Side-chain changes in a nanobody against a structural head protein

Target, a structural head protein: MNSLAYKTTVVFGKTYRVTGNKAFISILDSRGNICFELNIAEKKACQPCNNFRRYCSGIGIAPGDLIKKILNSVN

Starting nanobody, numbered sequentially along the chain: QLQLVESGGGLVQPGGSLRLSCEASGFTFSFGLSGWYRQAPGKQRELVAYILRAGLATYADSVKGRFTISRDNAKNTVYLQMNSLRPEDTAIYYCAKLDLDTDGGTFIYWGKGTPVTVSS

Predicted starting complex, target first:
């Protein structure tokens, strides 16, 4: 059974999906675009995607802070 | 500064069980992604299991059905229950916690490791 297929959360009025498999954790926006992806198996991370960074800048929050809020809010 | 302290390793016979614990000290209110990795002699460190702060867990195929990762948020502790142990599970088991800086850069805190030996 896939225990981390999709979990959704709403942060600052915007919907995100948090997905994962044995190698990756990803945050997707409501359109399915990748905001952030972390390679857990190889301990490498992608930087937040440029569109996500621009959104964060527009609302005045650091990208890492929003990623943490999204990840902490999924249950 | 975040520190991770593993415990619960040891020598066990095949088919036996062990429960590993990893207690975190130092404050971080990150997303809480914690995991267990293992490294056998002469091999690369590999992921065993990970868990998000919200209790979402994923396992390596080699341990599914035998190992269970869990988290006690009140104790800031992550556990790995290892059942039906096999000689190929012999390794040093490391607790890891992933965190993010404000730009979204990732870094990993590692524990010292706790050795597990499965042999008759």
């Amino acid at each position: 059974m896939n225990s981390l297929a999709y979990k959704t959360t709403v942060v600052f009025g915007k919907t995100y999906r948090v997905t994962g498999n044995k190698a990756f954790i990803s945050i997707l926006d409501s359109r399915g675009n990748i905001c952030f992806e972390l390679n857990i198996a190889e301990k490498k991370a992608c930087q937040p995607c440029n569109n996500f960074r621009r959104y964060c800048s527009g609302i005045g929050i650091a990208p890492g802070d929003l990623i943490k809020k999204i990840l902490n809010s999924v249950n | 500064q975040l520190q991770l302290v593993e415990s619960g390793g040891g020598l066990v016979q095949p088919g036996g069980s062990l429960r590993l614990s990893c207690e975190a000290s130092g404050f971080t209110f990150s997303f809480g992604l914690s995991g267990w990795y293992r490294q056998a002699p002469g091999k690369q460190r590999e992921l065993v299991a990970y868990i998000l702060r919200a209790g979402l867990a994923t396992y390596a195929d080699s341990v599914k059905g035998r190992f269970t990762i869990s988290r006690d948020n009140a104790k800031n502790t992550v556990y790995l229950q290892m059942n039906s142990l096999r000689p190929e599970d012999t390794a040093i088991y490391y607790c890891a916690k992933l965190d993010l800086d404000t730009d979204g850069g990732t870094f990993i805190y590692w524990g010292k490791g706790t050795p597990v030996t499965v042999s008759s």

All structures and binding outcomes here are computed predictions, and none has been measured.

Step 1. The nanobody takes phenylalanine in place of Leu98, serine in place of Thr102 and tyrosine in place of Gly105, all in CDR3. Together they are expected to help. Phe98 keeps the leucine's contact with target Leu38 and also reaches target Ile40, while Tyr105 lies against target Gln47 and hydrogen bonds to it, where glycine hardly made contact. Ser102 preserves the main-chain hydrogen bond with target Gly64. The added aromatic surface is a plausible reason, though no single change can be credited. All three enter the baseline.

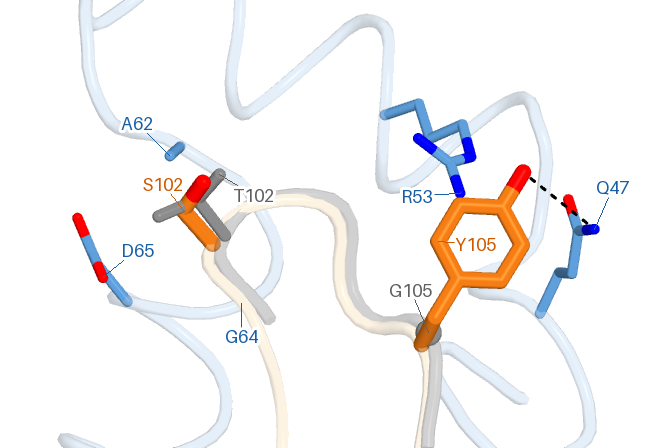
Serine in place of Thr102 and tyrosine in place of Gly105 near target Gln47 and Gly64, with old side chains gray, new ones orange and target residues blue. Here and below, any dashes link polar atoms that lie close in one sampled model; the description keeps to bonds found in a majority of the models.

Step 2. Proline in place of Ser30, in CDR1, is predicted to be neutral. The serine's backbone hydrogen bonds to target Asn72, whereas proline, which has no backbone NH, only brushes that residue. This suggests that the bond contributes little. The baseline keeps serine.

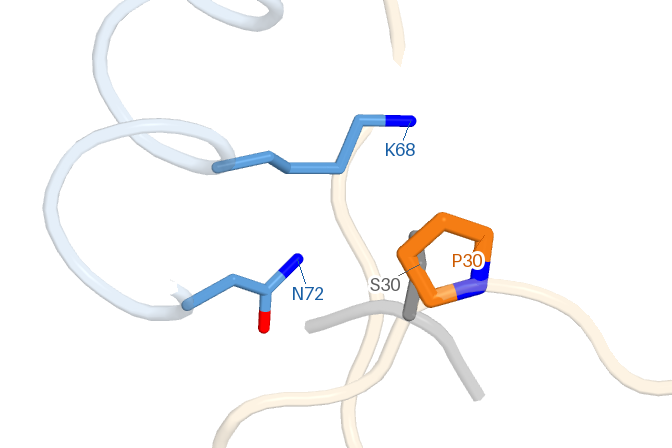
Proline in place of Ser30, beside target Lys68 and Asn72.

Step 3. Glutamate in place of Leu100 and methionine in place of Gly104, both in CDR3, are predicted to be severely damaging. Leu100 normally nestles against target Phe36, Ile67 and Lys68, and Gly104 lies just within reach of target Phe36, Pro48, Ile67 and their neighbors. The altered nanobody cannot be placed reliably, so its contacts are unknown. A charge on a hydrophobic patch could be responsible, as could a long side chain where there is little room. Neither is kept.

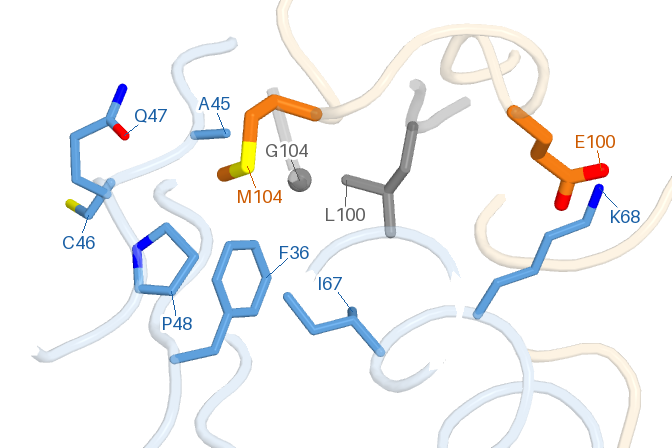
Glutamate in place of Leu100 and methionine in place of Gly104, with target Phe36, Pro48, Ile67 and Lys68.

Step 4. Glycine in place of Thr106 is predicted to be tolerated. This CDR3 threonine rests against target Leu38 and Ala45, and glycine leaves only a faint contact with the latter. Threonine apparently adds little on these strands, but removing it brings no gain, so the baseline stands.

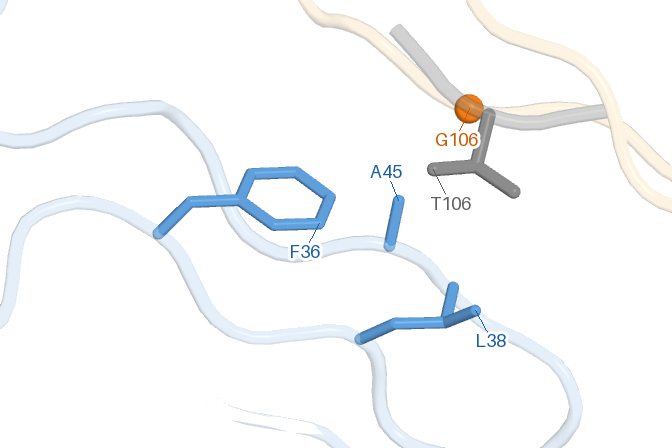
Glycine in place of Thr106, near target Phe36, Leu38 and Ala45.

Step 5. This step combines glutamine in place of Tyr50 and asparagine in place of Ala57, in CDR2, with tryptophan in place of Leu100 in CDR3. It is expected to hurt badly and is dropped. No dependable model of the complex emerges. In the baseline, Tyr50 covers target Ile25 and Ile40 and hydrogen bonds to the backbone of target Asn21, while Ala57 has no consistent partner. Losing that ring or overfilling the Leu100 site seems the likelier cause.

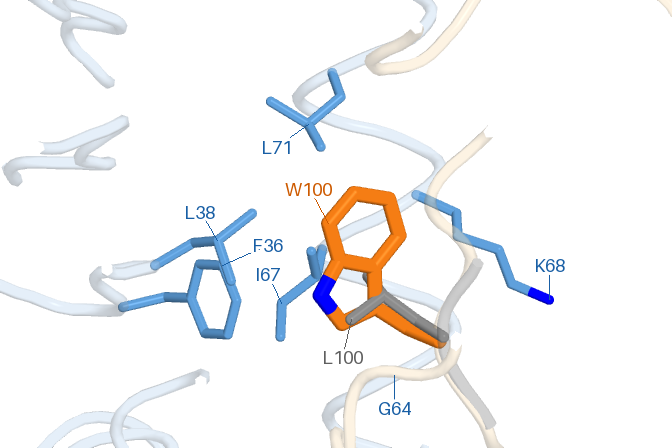
Tryptophan in place of Leu100, among target Phe36, Ile67, Lys68 and Leu71.

Step 6. With lysine in place of Thr58 in CDR2 and leucine in place of Asp103 in CDR3, the predicted effect is neutral. Position 58 shifts from target Asn21 and Lys22 to target Gly20 and Asn21. Leu103 gives up a backbone hydrogen bond to target Arg53 and only skims the surface. Other contacts come and go, perhaps canceling out, and the baseline is unchanged.

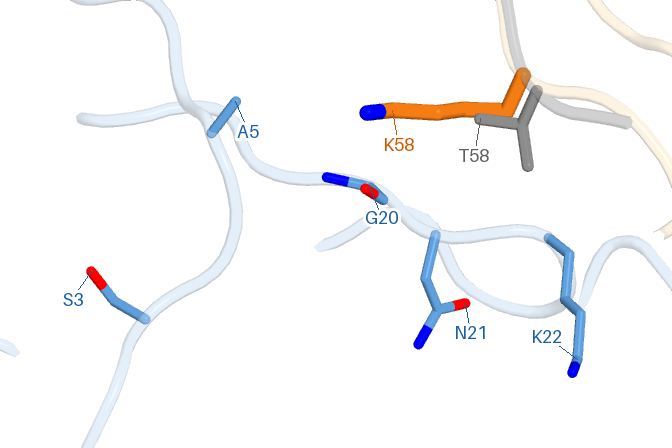
Lysine in place of Thr58, by target Gly20, Asn21 and Lys22.

Step 7. Arginine in place of Ser30 in CDR1, with valine in place of Ala54 and tyrosine in place of Leu56 in CDR2, is predicted to be tolerated. Arg30 retains the backbone hydrogen bond to target Asn72. Val54 still meets target Val74 but loses target Asn75, and Tyr56 stays against target Lys7 while adding a hydrogen bond to the backbone of target Ala5. These look like even trades, and none is carried forward.

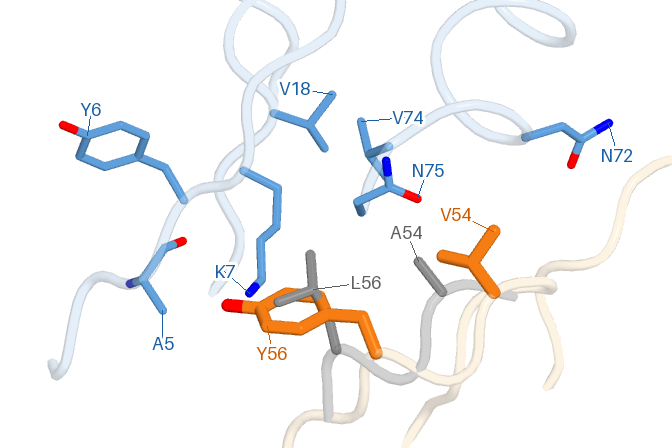
Tyrosine in place of Leu56 and valine in place of Ala54, with target Ala5, Lys7, Val74 and Asn75.

Step 8. The nanobody receives asparagine in place of Thr58, tryptophan in place of Tyr105 and leucine in place of Ile108. The set is predicted to be neutral. Asn58 hydrogen bonds to the backbone of target Gly20 and Asn21. Trp105 spreads over target Ala45 and Gln47 but lacks the tyrosine's hydrogen bond, and Leu108 meets target Lys43 as isoleucine did. A gain at one site may offset a loss at another. The baseline stays as it is.

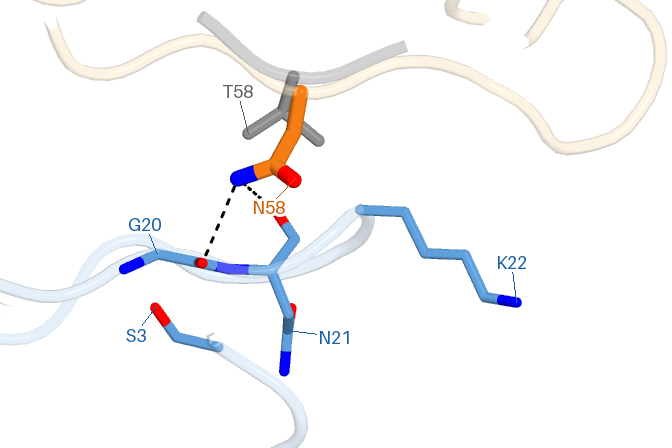
Asparagine in place of Thr58, next to target Gly20, Asn21 and Lys22.

Step 9. Tyrosine in place of Leu52 in CDR2 comes with methionine in place of Phe98 and methionine in place of Gly104 in CDR3. The combination is predicted to be strongly deleterious and is discarded. In the baseline, Leu52 grazes target Val18 and Ile25, and Phe98 covers target Leu38 and Ile40. The new arrangement is too uncertain to interpret. Met104 also appears in step 3, which casts suspicion on bulk there without isolating it.

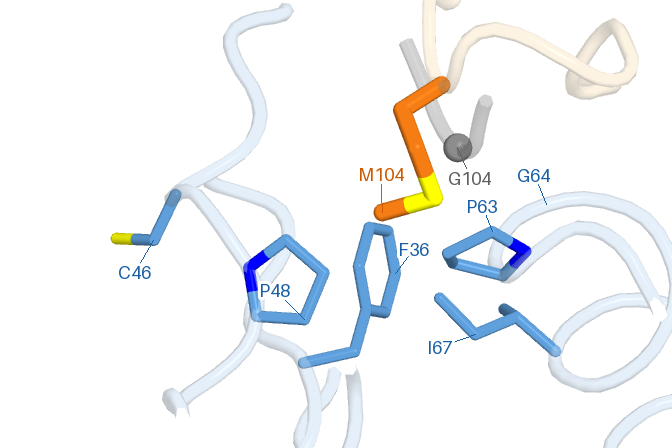
Methionine in place of Gly104, among target Phe36, Pro48, Gly64 and Ile67.

Step 10. Glycine in place of Ala54, a lone change in CDR2, is predicted to be beneficial. Alanine presses against Val74 and Asn75 at the end of the target chain, and glycine touches them only lightly, while binder Leu33 gains a contact with target Ile40. Removing the methyl group, or freeing the backbone, may let the nanobody settle better onto the hydrophobic surface. Gly54 joins the baseline.

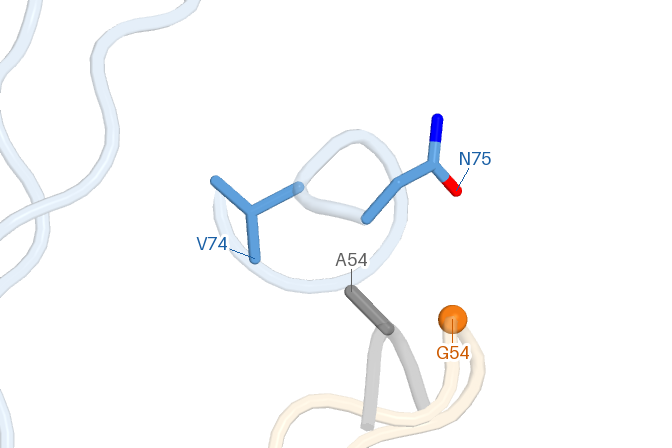
Glycine in place of Ala54, opposite target Val74 and Asn75.

Step 11. Alanine in place of Gly104 and glycine in place of Tyr105, neighbors in CDR3, are expected to hurt. Ala104 makes firmer contact with target Pro48, but position 105 loses what is by now a light touch on target Gln47. Binder Leu33 also parts from target Ile40, and binder Thr106 from target Ala45. Either the added methyl or the missing ring could be shifting the loop, and both changes are left out.

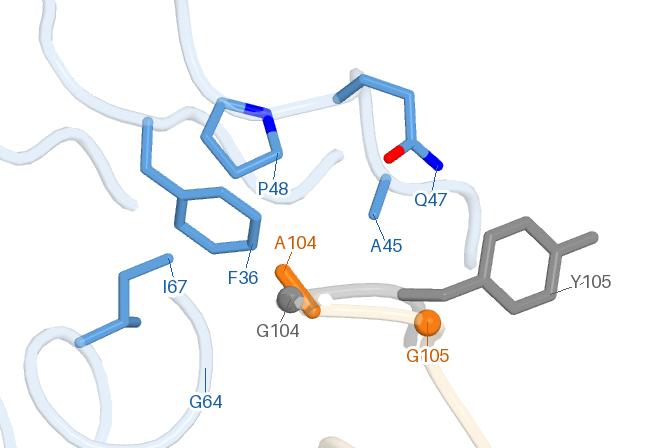
Alanine in place of Gly104 and glycine in place of Tyr105, near target Ala45, Gln47 and Pro48.

Step 12. Asparagine in place of Thr58 in CDR2, now paired with leucine in place of Thr106 in CDR3, is predicted to be advantageous. Asn58 sits against target Asn21 much as threonine did. Leu106 keeps target Leu38 and exchanges target Ala45 for Lys43 and Lys44, whose long aliphatic stems can suit a hydrophobic partner. Nearby, binder Phe98 loses target Leu38, and framework Leu47 moves from target Lys22 to Ala41. The contacts change more at 106, but neither change is tested alone. Both go into the baseline.

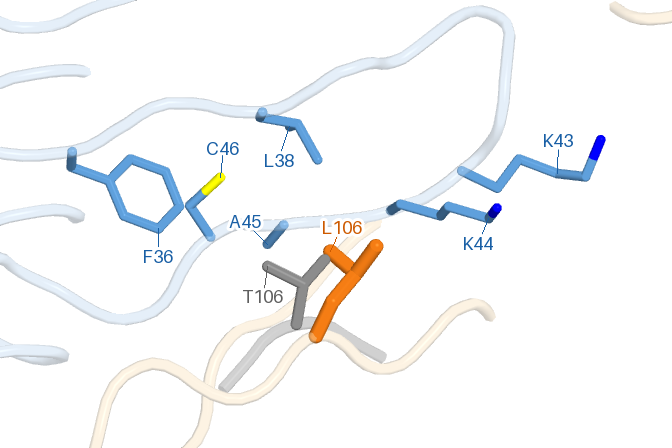
Leucine in place of Thr106, with target Leu38, Lys43, Lys44 and Ala45.

Step 13. The binder takes lysine in place of Arg53, arginine in place of Asp99 and glutamate in place of Asp101. This is predicted to be highly damaging. Lys53 still contacts target Asn72 and Glu101 still skims target Gly64, but Arg99 loses the salt bridge to target Lys68 and finds no stable partner. Binder Leu100 also comes away from target Phe36, and Leu106 from target Lys43 and Lys44. Reversing the charge beside a lysine probably unsettles CDR3, although the changes are not separated. The baseline holds.

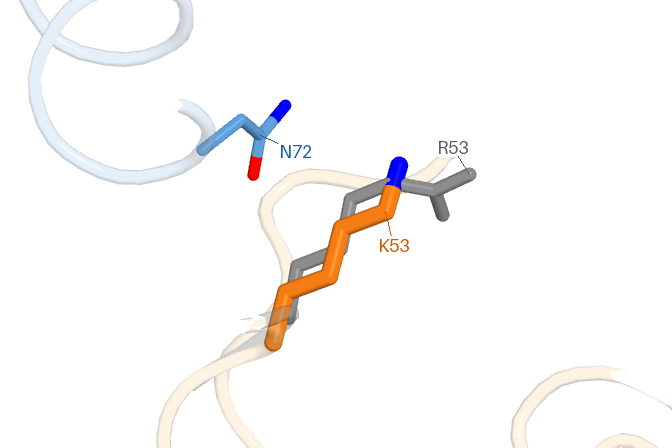
Lysine in place of binder Arg53, beside target Asn72.

Step 14. Tyrosine in place of Asn58, in CDR2, is expected to hurt. The ring keeps target Asn21 and adds target Lys22, and binder Ser30 gains a hydrogen bond to target Lys68, so the contacts do not explain the result. A rigid aromatic group may simply fit this polar loop poorly. Asparagine stays.

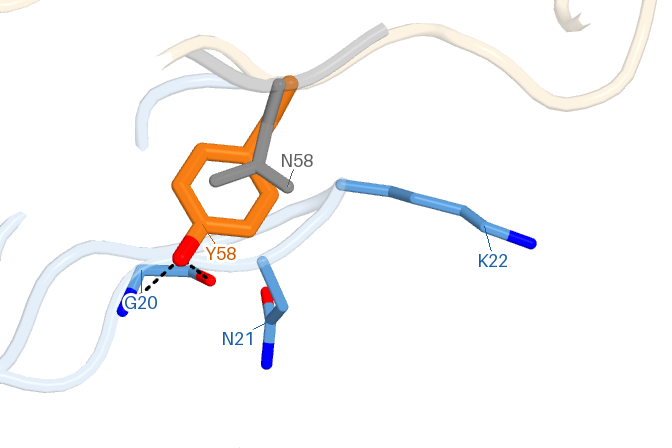
Tyrosine in place of Asn58, by target Gly20, Asn21 and Lys22.

Step 15. Valine in place of Tyr50 in CDR2 and tryptophan in place of Phe98 in CDR3 are predicted to be very deleterious. Valine retains target Ile40 but reaches neither Ile25 nor Asn21 of the target, and it has no hydroxyl for hydrogen bonding. Trp98 spans target Leu38, Ile40 and Lys43, yet binder Leu33 loses target Ile40 and binder Leu106 loses target Leu38. A gap at 50, crowding at 98 or both could account for this. The pair is rejected.

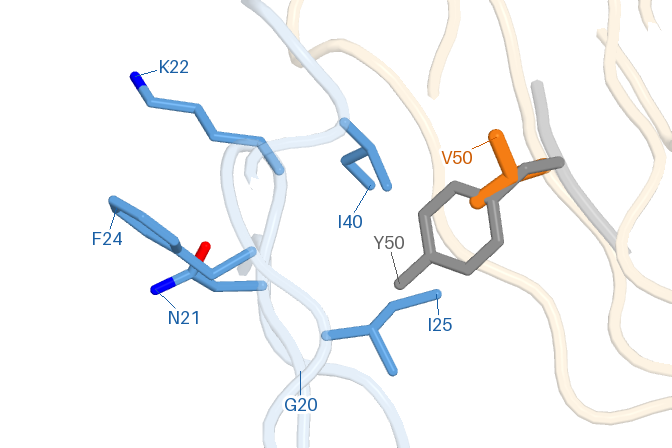
Valine in place of Tyr50, with target Asn21, Ile25 and Ile40.

Step 16. For arginine in place of Asn58 in CDR2 and serine in place of Asp103 in CDR3, the prediction is neutral. Arg58 stays on target Asn21 and hydrogen bonds to the backbone of target Gly20, which suggests that a long side chain can fit if it is flexible and polar. Position 103 has only glancing contacts around target Pro48 and Gly64, both before and after. The baseline does not change.

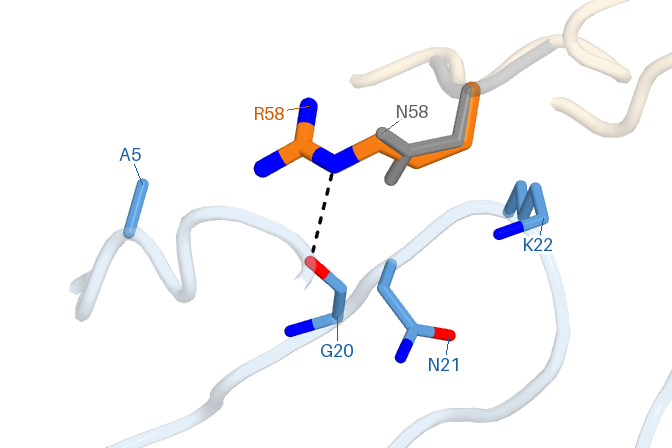
Arginine in place of Asn58, near target Gly20, Asn21 and Lys22.

Step 17. Alanine in place of Gly54 and threonine in place of Ser102 restore two of the nanobody's starting residues, and this is predicted to be damaging. Thr102 makes the same main-chain hydrogen bond with target Gly64. Ala54 again leans on target Val74 and Asn75 and even adds a backbone hydrogen bond to the latter. The contacts show no obvious loss, but the outcome agrees with the preference for glycine in step 10. Threonine may also contribute, and neither reversion is kept.

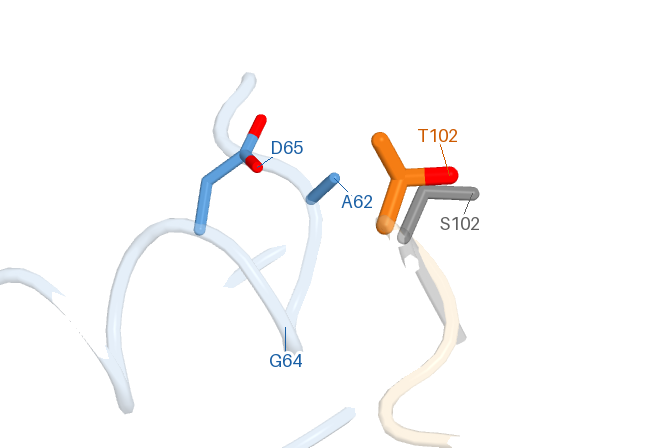
Threonine in place of Ser102, alongside target Ala62, Gly64 and Asp65.

Step 18. Isoleucine in place of Leu56, in CDR2, is expected to hurt. It keeps the contact with target Lys7 and adds target Ala5, and new hydrogen bonds appear elsewhere, so the contacts offer no clear cause. Branching close to the backbone might strain the loop, since leucine and the tyrosine of step 7 both branch farther out. The baseline retains leucine.

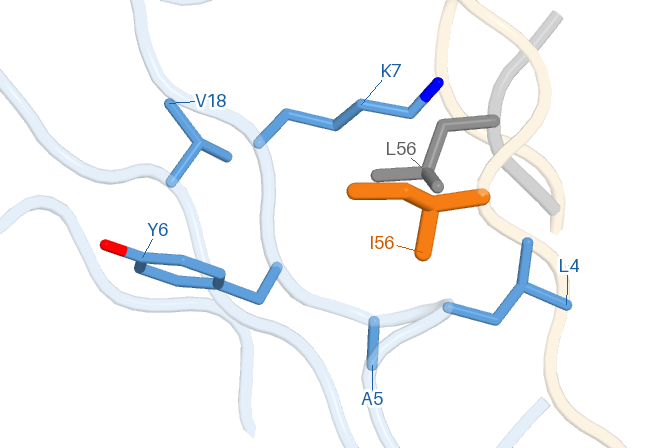
Isoleucine in place of Leu56, with target Ala5, Tyr6, Lys7 and Val18.

The best design overall is the baseline from step 12, which differs from the start by carrying Gly54, Asn58, Phe98, Ser102, Tyr105 and Leu106. It is predicted to bind far better than the starting nanobody, with moderate confidence in the modelled interface.

Final nanobody: QLQLVESGGGLVQPGGSLRLSCEASGFTFSFGLSGWYRQAPGKQRELVAYILRGGLANYADSVKGRFTISRDNAKNTVYLQMNSLRPEDTAIYYCAKFDLDSDGYLFIYWGKGTPVTVSS

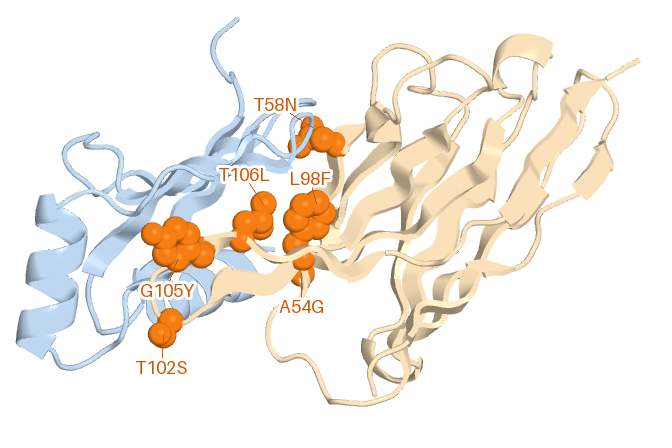
The whole final complex, with the target pale blue, the binder pale orange and the side chains that differ from the start as orange spheres.

Against this target, the predictions favor well-fitted hydrophobic side chains over its strands and helix. Binder Leu100 sits on target Phe36, Ile67 and Lys68, and binder Phe31 on target Lys68 and Leu71. Binder Leu33, Leu47, Tyr50 and Phe98 surround target Ile40, while binder Leu106 spans target Leu38, Lys43 and Lys44, and binder Tyr105 rests on target Gln47. The favored polar contacts are salt bridges from binder Asp99 to target Lys68 and from binder Asp61 to target Lys22, along with hydrogen bonds from binder Tyr37, Tyr50 and Ser102 to the target backbone.

Elsewhere on the binder, the predictions favor glycine at 54 and probably 104, leucine over isoleucine at 56, and a nonaromatic polar residue at 58, with more freedom at 30 and 103. They argue against a positive charge at 99, a charged or oversized residue at 100, bulk at 104 and loss of the ring at 50, though each of these warnings comes from changes made in combination. Extra contacts alone are a poor guide, since several designs that gain them are predicted to bind worse.